# Changing a nanobody's interface with ArsD

A methionine, with its flexible, sulfur-bearing side chain, sits in a helical stretch of ArsD, the arsenical resistance operon trans-acting repressor of Escherichia coli. ArsD is the target here, and the binder is a nanobody (VHH).

Target sequence: MKMLTVFDPAMCCSTGVCGSDVDQVLVNFSADVQWLKGRGVQIERYNLAHEPMSFVENEKAKAFLEASGAEGLPLLLLDGETVMAGRYPKRAELARWFGIPLEKVGLASTSCCGGKTSCC

Starting nanobody: EVQLVESGGGVVQPGGSLRLSCAASGFNIENFYVYWYRQAAGIERELIARISEDGRRDYVDSVKGRFTISRDNSENTMYLQMNSLRAEDTGLYYCAAFRIDSTSPKFWLYWGQGTLVTVSS

Structure prediction before any mutation:
Amino acid sequence: MKMLTVFDPAMCCSTGVCGSDVDQVLVNFSADVQWLKGRGVQIERYNLAHEPMSFVENEKAKAFLEASGAEGLPLLLLDGETVMAGRYPKRAELARWFGIPLEKVGLASTSCCGGKTSCC
Amino acid sequence: EVQLVESGGGVVQPGGSLRLSCAASGFNIENFYVYWYRQAAGIERELIARISEDGRRDYVDSVKGRFTISRDNSENTMYLQMNSLRAEDTGLYYCAAFRIDSTSPKFWLYWGQGTLVTVSS
């Protein structure tokens, strides 16, 4: 069984930066994580502001932080190997990593908010 | 020379209270997240409490309602008030301080050496 380890950036609600807008990417990823956990996938997430020791104790995360800084996060490891950095995967990418057939993607709403996808 | 020095550990009976202190020198905790971790014998360190530079506090479920983390920036010190202590709270308690630069790959992570808390009858 593959394991996904996610090293999240410092999600600092305390600095005044955290009070800004829609974290829609993070909301979507968190939902996708729950979807994967419901399928028995092992997922661990570490937040840099909450668990900095976990970053230092993982040699890949430590080296990544030293080379790229916090702005290079998130870092995702699949079975200990880097599979993504700098953004969160979409549900389809996660499904591919774990060999899960794509079912209906109606929950992945294409919104009118941006020119990435058209829904209007 | 940067140091975090914990104090206030000791032996206490179940149901008792202790107050741990963590004094910083060589840097100002004002701009740091500050943490308490504990380590029971044969177990990895676990985060138990965190307080941000602006005073927001978080706790793991096992200590919520019993432990209170606080900071006093004017004394460059943080505290952990531990009430209703249980045998499973026995362990070595460490403070840590963390800061990351928003524009460079620099970060600072400092540890104390730990203070022992023993809860036994």
């Amino acid at each position: 069984m593959k394991m996904l380890t996610v090293f999240d950036p410092a999600m600092c609600c305390s600095t005044g930066v955290c009070g800004s807008d829609v974290d829609q990417v993070l909301v979507n990823f968190s939902a996708d994580v729950q979807w994967l956990k419901g399928r028995g996938v092992q997922i661990e997430r570490y937040n840099l502001a909450h668990e900095p020791m976990s970053f230092v104790e993982n040699e890949k995360a430590k080296a990544f932080l030293e080379a790229s800084g916090a702005e290079g996060l998130p870092l995702l490891l699949l079975d200990g190997e880097t599979v993504m950095a700098g953004r969160y995967p979409k549900r389809a990418e996660l499904a591919r990593w774990f060999g899960i057939p794509l079912e209906k993607v109606g929950l992945a709403s294409t919104s009118c908010c941006g020119g990435k996808t058209s829904c209007c | 020379e940067v140091q975090l020095v914990e104090s206030g550990g000791g032996v206490v009976q179940p149901g008792g209270s202790l107050r741990l202190s963590c004094a910083a020198s060589g840097f100002n905790i004002e701009n740091f997240y500050v943490y308490w971790y504990r380590q029971a014998a044969g177990i990895e360190r676990e985060l138990i409490a965190r307080i941000s530079e602006d005073g927001r506090r978080d706790y793991v479920d096992s200590v919520k309602g019993r432990f209170t983390i606080s900071r006093d920036n004017s004394e460059n010190t943080m505290y952990l008030q531990m009430n209703s202590l249980r045998a499973e709270d026995t362990g070595l308690y460490y403070c840590a301080a963390f800061r990351i630069d928003s524009t460079s790959p620099k970060f600072w992570l400092y540890w104390g050496q730990g203070t022992l808390v023993t809860v036994s009858s």

All structures and binding effects described here are computed predictions, not experimental findings. Each design changes the best binder so far, called the reference, and is compared with it. Numbering runs sequentially along each chain rather than following an antibody scheme, and residues belong to the binder unless assigned to the target.

## Design 1: Arg57→Thr/Pro105→Asn/Phe107→Ile/Leu109→Ala

Arg57 lies in CDR2 and the other three in CDR3. The starting nanobody cannot be placed reliably on ArsD, so their original contacts are unknown. Carrying these changes, the binder forms a predicted interaction far stronger than the starting one, and becomes the reference.

Asn105 rests against target Glu66 and Gly69, Ile107 against target Leu65 and Glu66, and Ala109 against target Met53 and Val56. Thr57 makes no lasting contact. Smaller nonpolar side chains at 107 and 109 may let CDR3 settle against the helices, although no single change can be credited.

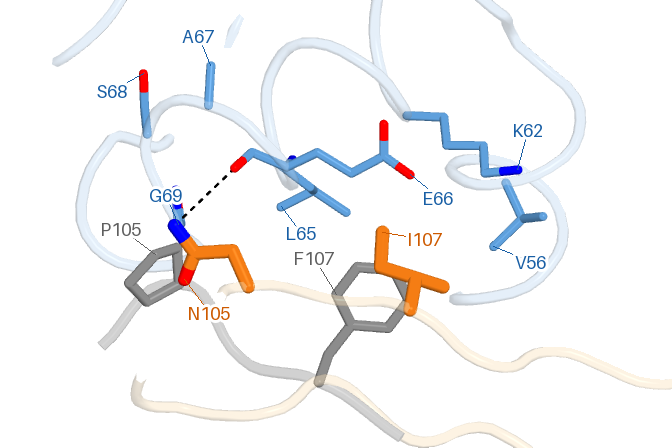
Pro105→Asn and Phe107→Ile near target Leu65, Glu66 and Gly69, with old side chains gray, new ones orange and target residues blue. Here and below, any dashes link polar atoms that lie close in one sampled model; only those that persist from model to model count as bonds in the text.

## Design 2: Val34→Met/Ser102→Tyr

Neither Val34 in CDR1 nor Ser102 in CDR3 consistently touches ArsD. Relative to the reference, this pair is predicted to bind about the same, and it is not kept.

Tyr102 reaches target Ala70, while Met34 stays off the interface. Tyr35 and Arg50 gain contacts with target His50 and Ala49, respectively, but Ile107 loses target Glu66. The gains and the loss may cancel.

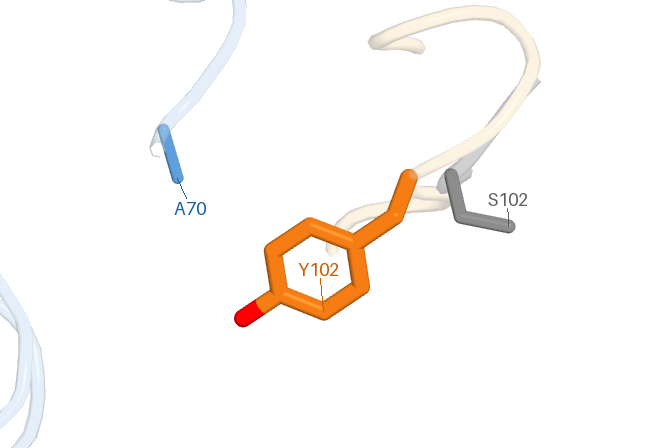
Ser102→Tyr beside target Ala70.

## Design 3: Tyr35→Met/Phe98→Trp/Ile100→Phe/Ala109→Leu

Tyr35 in CDR1 hydrogen-bonds to the target's Ala49 backbone and leans on its Pro52. In CDR3, Phe98 covers target Leu48, Pro52 and Val56, Ile100 meets target Leu65, and Ala109 meets target Met53 and Val56. At a glance, these changes seem to hurt predicted binding badly, so the reference stays.

No reliable complex emerges. Methionine lacks tyrosine's hydrogen-bonding hydroxyl, and three enlarged side chains may crowd the hydrophobic patch. Either could account for the loss.

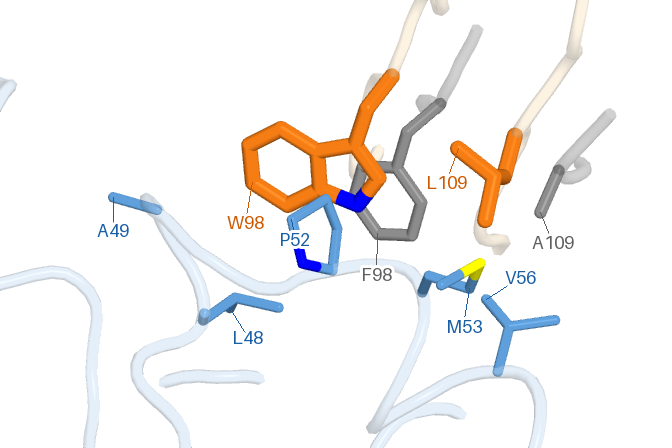
Phe98→Trp and Ala109→Leu near target Leu48, Pro52, Met53 and Val56.

## Design 4: Glu30→Arg/Val34→Met

Both CDR1 residues lack a stable partner on ArsD. The pair is expected to improve binding slightly, and this design becomes the reference.

Arg30 and Met34 find no partner either, so contacts do not explain the gain.

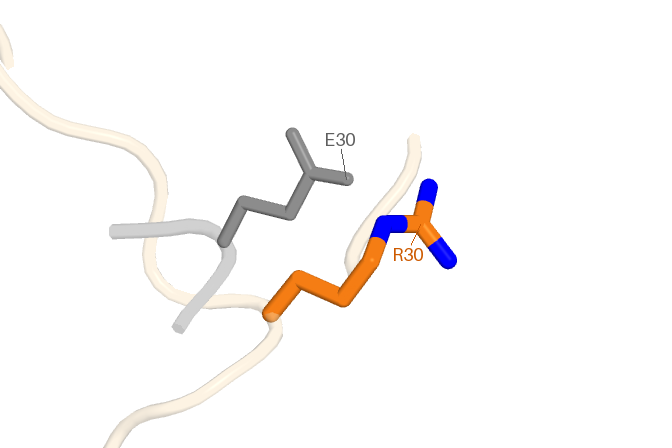
Glu30→Arg, with no target residue near enough to draw.

## Design 5: Ser52→Asp/Trp108→Tyr

Ser52 in CDR2 and Trp108 in CDR3 make no sustained contact with the target. Predicted affinity for this variant stays about the same, and the reference is retained.

Neither replacement engages ArsD, which may be why an added charge and a smaller ring are tolerated.

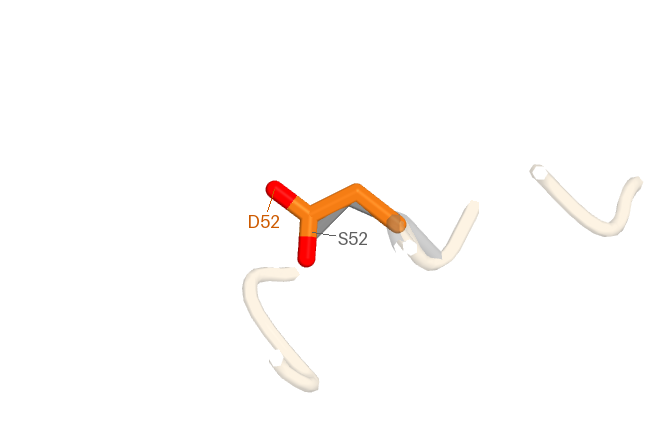
Ser52→Asp, with no target residue in drawing range.

## Design 6: Ile100→Leu/Ser104→Thr

In CDR3, Ile100 lies against target Leu65, and Ser104 grazes target Glu66. Given these changes, the binder will likely bind slightly better, according to the prediction. Both are carried into the new reference.

Leu100 brushes target Leu48, Leu65 and Ala70, while Thr104 has no persistent contact. Leucine branches farther from the backbone than isoleucine and may suit this nonpolar surface better, but its effect is not isolated.

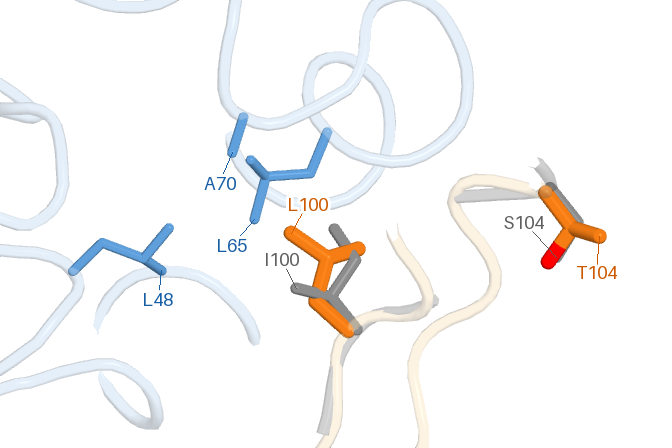
Ile100→Leu and Ser104→Thr with target Leu48, Leu65 and Ala70.

## Design 7: Arg50→Leu/Ala109→Met

The binder's Arg50, in CDR2, rests on the target's His50, and Ala109 sits on target Met53 and Val56. With both changes, the modelled interaction roughly matches that of the reference, which stays.

Leu50 keeps the histidine contact, while Met109 shifts to target Pro52. Tyr37 and Asn105 gain hydrogen bonds to the target backbone at His50 and Glu66, and Tyr35 packs against target Ala49. In exchange, Ala96 loses target Met53, Phe98 loses target Val56, and framework Trp111 loses its hydrogen bond to target Glu57. The interface appears to rearrange without net benefit.

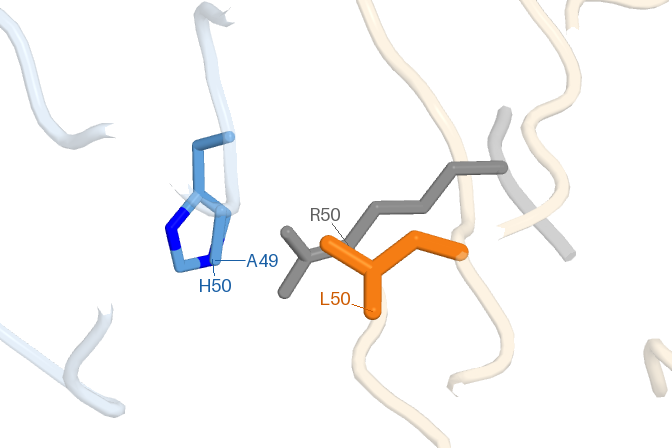
Arg50→Leu beside target Ala49 and His50.

## Design 8: Asp58→Glu/Arg99→Tyr

Asp58 in CDR2 only skims target His50, and Arg99 in CDR3 has no regular partner. Compared with the reference, the modelled variant probably binds about the same, and it is set aside.

The longer Glu58 hydrogen-bonds to target His50, Trp111 adds packing against target Glu57, and Tyr99 remains unengaged. A new hydrogen bond may earn little when its partners must give up bonds to water.

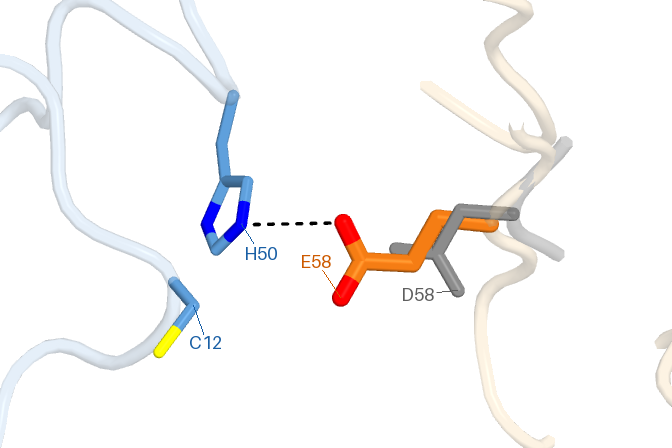
Asp58→Glu with target His50 and Cys12.

## Design 9: Arg50→Trp/Phe98→Ser

Arg50 contacts target His50, while Phe98 spans target Leu48, Pro52 and Val56. On a quick reading of the prediction, the pair seems to hurt binding severely. It is dropped.

The binder no longer has a dependable placement. Serine cannot cover the nonpolar surface that a phenyl ring does, which is a plausible cause, though the bulky Trp50 could also interfere.

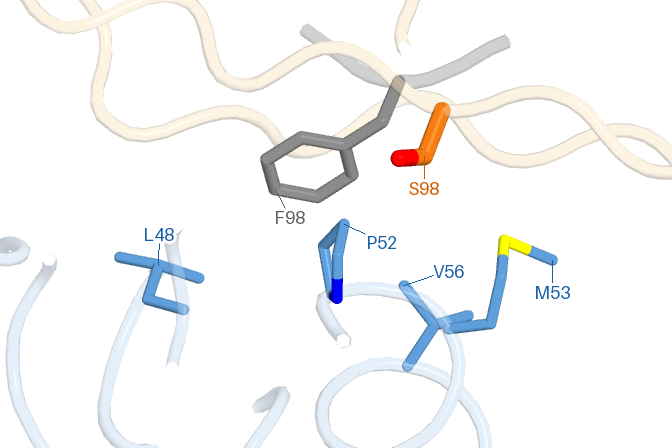
Phe98→Ser facing target Leu48, Pro52, Met53 and Val56.

## Design 10: Asn28→Thr/Asn105→Gly/Trp108→Tyr/Ala109→Leu

Asn28 in CDR1 and Trp108 have no stable contacts. Asn105 meets target Glu66 and Gly69, and Ala109 meets target Met53 and Val56. This combination is expected to weaken binding greatly and is not kept.

The complex is too uncertain to show new contacts. Leu109 is a suspect, perhaps through crowding, because the starting nanobody and design 3 share both that residue and that uncertainty.

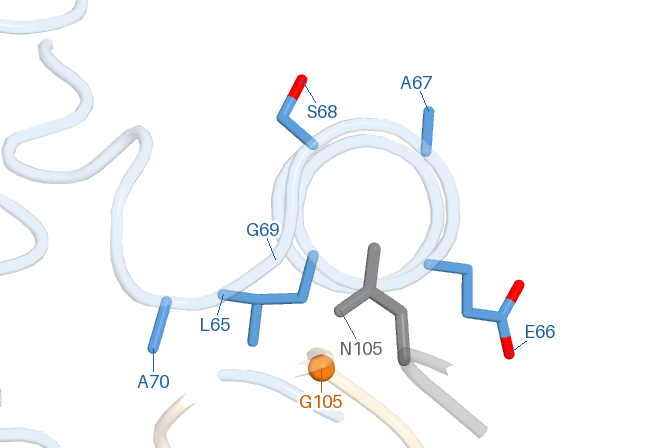
Asn105→Gly beside the target stretch from Leu65 to Ala70.

## Design 11: Asn105→Tyr/Ala109→Met

Asn105 lies against target Glu66 and Gly69, and Ala109 against target Met53 and Val56. Predicted affinity for this variant goes down sharply, leaving the reference in place.

No trustworthy binding arrangement is found. Since Met109 is tolerated in design 7, the large ring at 105 may be responsible, although that earlier tolerance could depend on Leu50.

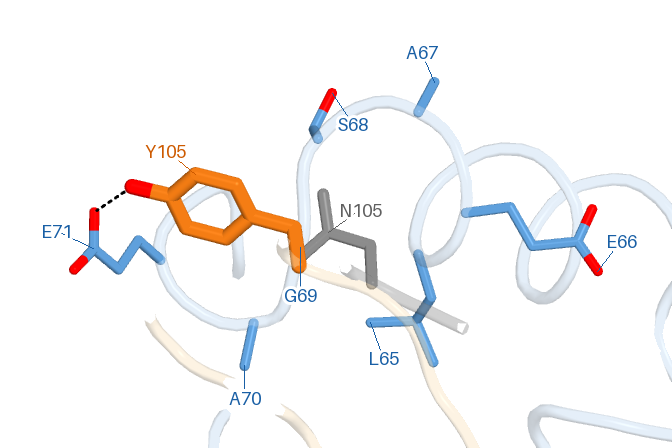
Asn105→Tyr beside the target stretch from Leu65 to Glu71.

## Design 12: Arg30→Ser/Phe32→Tyr/Glu53→Asp/Thr103→Ser

These residues are spread across all three CDRs, and none steadily touches ArsD. If given these changes, the binder is predicted to bind worse, so the reference stands.

The replacements also stay off the target, leaving the decline unexplained by contacts. An indirect effect on loop shape or charge is possible.

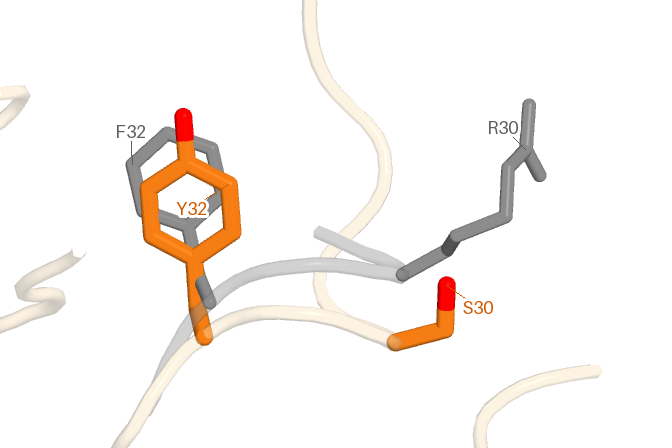
Arg30→Ser and Phe32→Tyr, with no target residue close enough to show.

## Design 13: Asp58→Ser/Ile107→Gln

Asp58 lightly touches target His50, and Ile107 sits against target Leu65 and Glu66. Carrying this pair, the binder forms a far weaker computed interaction than the reference, and neither change is kept.

Ser58 has no lasting contact. Gln107 retains target Leu65 and hydrogen-bonds to the target's Lys62 backbone. Tyr35 and Phe98 gain target Met53, and Arg50 bonds to the target's His50 backbone. However, framework Leu47 loses target His50, Phe98 loses target Leu48, and Trp111 loses its bond to target Glu57. The new polar contacts apparently cannot make up for the disturbed fit.

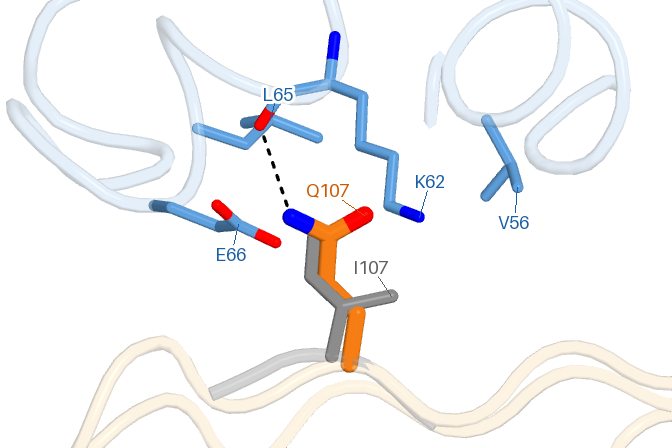
Ile107→Gln among target Val56, Lys62, Leu65 and Glu66.

## Design 14: Asn105→Arg/Ala109→Val

Asn105 contacts target Glu66 and Gly69, while Ala109 contacts target Met53 and Val56. Relative to the reference, this variant probably binds far worse in the model, and it is discarded.

Arg105 stretches along target Glu66 through Gly69 and hydrogen-bonds to the target's Ala67 backbone. Val109 keeps alanine's partners. Yet Ala96, Phe98 and Trp111 lose the same contacts as in design 7. Both designs enlarge residue 109, suggesting that bulk there pushes its neighbors off the target, here without adequate compensation.

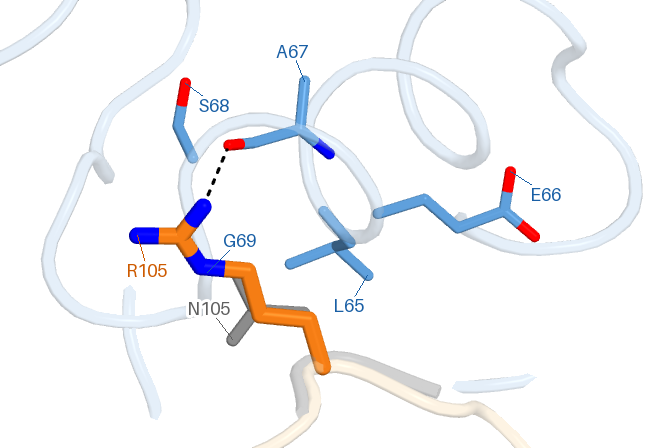
Asn105→Arg along target Leu65 through Gly69.

## Design 15: Arg56→Ile/Ser102→Tyr/Thr103→Ser/Ile107→Val

Arg56 in CDR2, Ser102 and Thr103 have no regular partners, whereas Ile107 meets target Leu65 and Glu66. In brief, the set seems to hurt predicted binding and is not adopted.

Val107 keeps both partners and Tyr102 reaches target Ala70, while Ile56 and Ser103 remain unengaged. Phe98 and Trp111 add packing against target Met53 and Glu57, respectively, but Leu47 loses target His50. The shorter valine may fill its space less well, though the other changes could contribute.

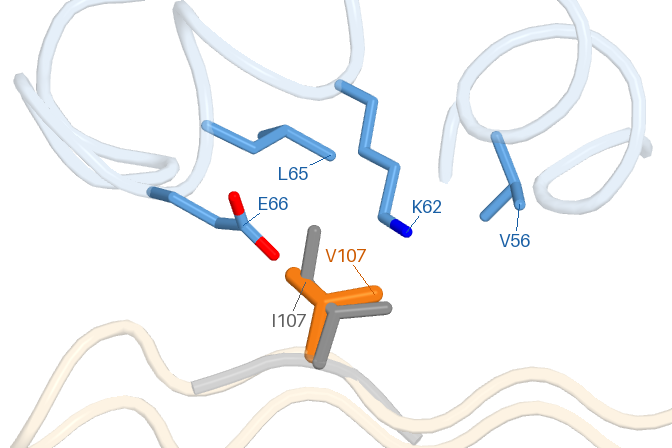
Ile107→Val among target Val56, Lys62, Leu65 and Glu66.

## Design 16: Tyr33→Ala/Asn105→Gly

Tyr33 in CDR1 makes no consistent contact, and Asn105 rests on target Glu66 and Gly69. These changes are expected to leave binding about as it is, and the reference is unchanged.

Ala33 stays off the target, and Gly105 just grazes target Leu65 and Glu66. The asparagine side chain thus appears dispensable here, which strengthens the suspicion of Leu109 in design 10.

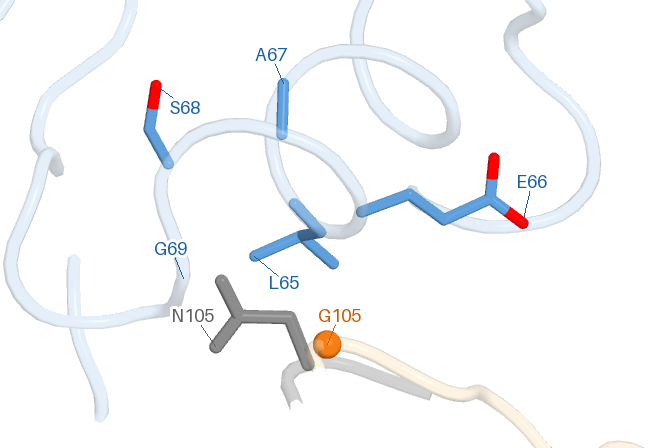
Asn105→Gly near target Leu65, Glu66 and Gly69.

## The resulting nanobody

Design 6 is the best overall, combining Glu30→Arg/Val34→Met/Arg57→Thr/Ile100→Leu/Ser104→Thr/Pro105→Asn/Phe107→Ile/Leu109→Ala. It is predicted to bind far better than the starting nanobody, with moderate confidence in the modelled interface.

Final sequence: EVQLVESGGGVVQPGGSLRLSCAASGFNIRNFYMYWYRQAAGIERELIARISEDGRTDYVDSVKGRFTISRDNSENTMYLQMNSLRAEDTGLYYCAAFRLDSTTNKIWAYWGQGTLVTVSS

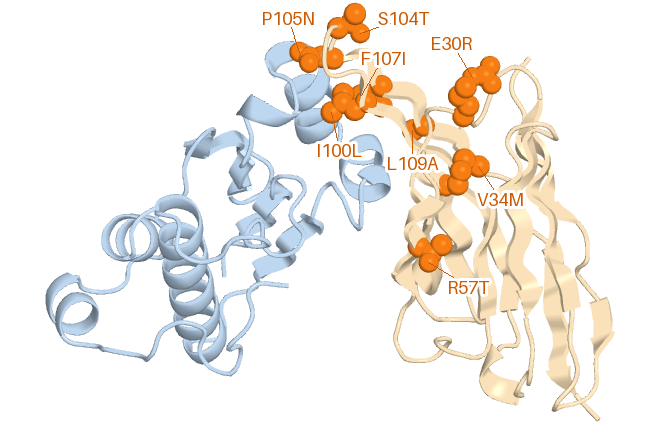
The final complex, with ArsD pale blue, the nanobody pale orange and side chains that differ from the start as orange spheres.

## What ArsD wants from a binder

The predictions favor closely fitted nonpolar side chains over target Leu48, Pro52, Met53, Val56 and Leu65. That means phenylalanine at 98, isoleucine at 107, an aliphatic residue such as leucine at 100, and small alanines at 96 and 109. Around this core, Tyr35 hydrogen-bonds to the target's Ala49 backbone, Trp111 rests on target Met53 and bonds to target Glu57, and Leu47 and Arg50 meet target His50. Position 105 accepts asparagine or glycine.

The predictions disfavor designs with bulky residues at 105, serine or tryptophan at 98, glutamine or valine at 107, and leucine or valine at 109, where methionine is tolerated in only one of its two combinations. Each of these comes with other changes, so the individual preferences are inferences. Overall, preserving the fit of the hydrophobic core appears to matter more for predicted binding than adding hydrogen bonds around it.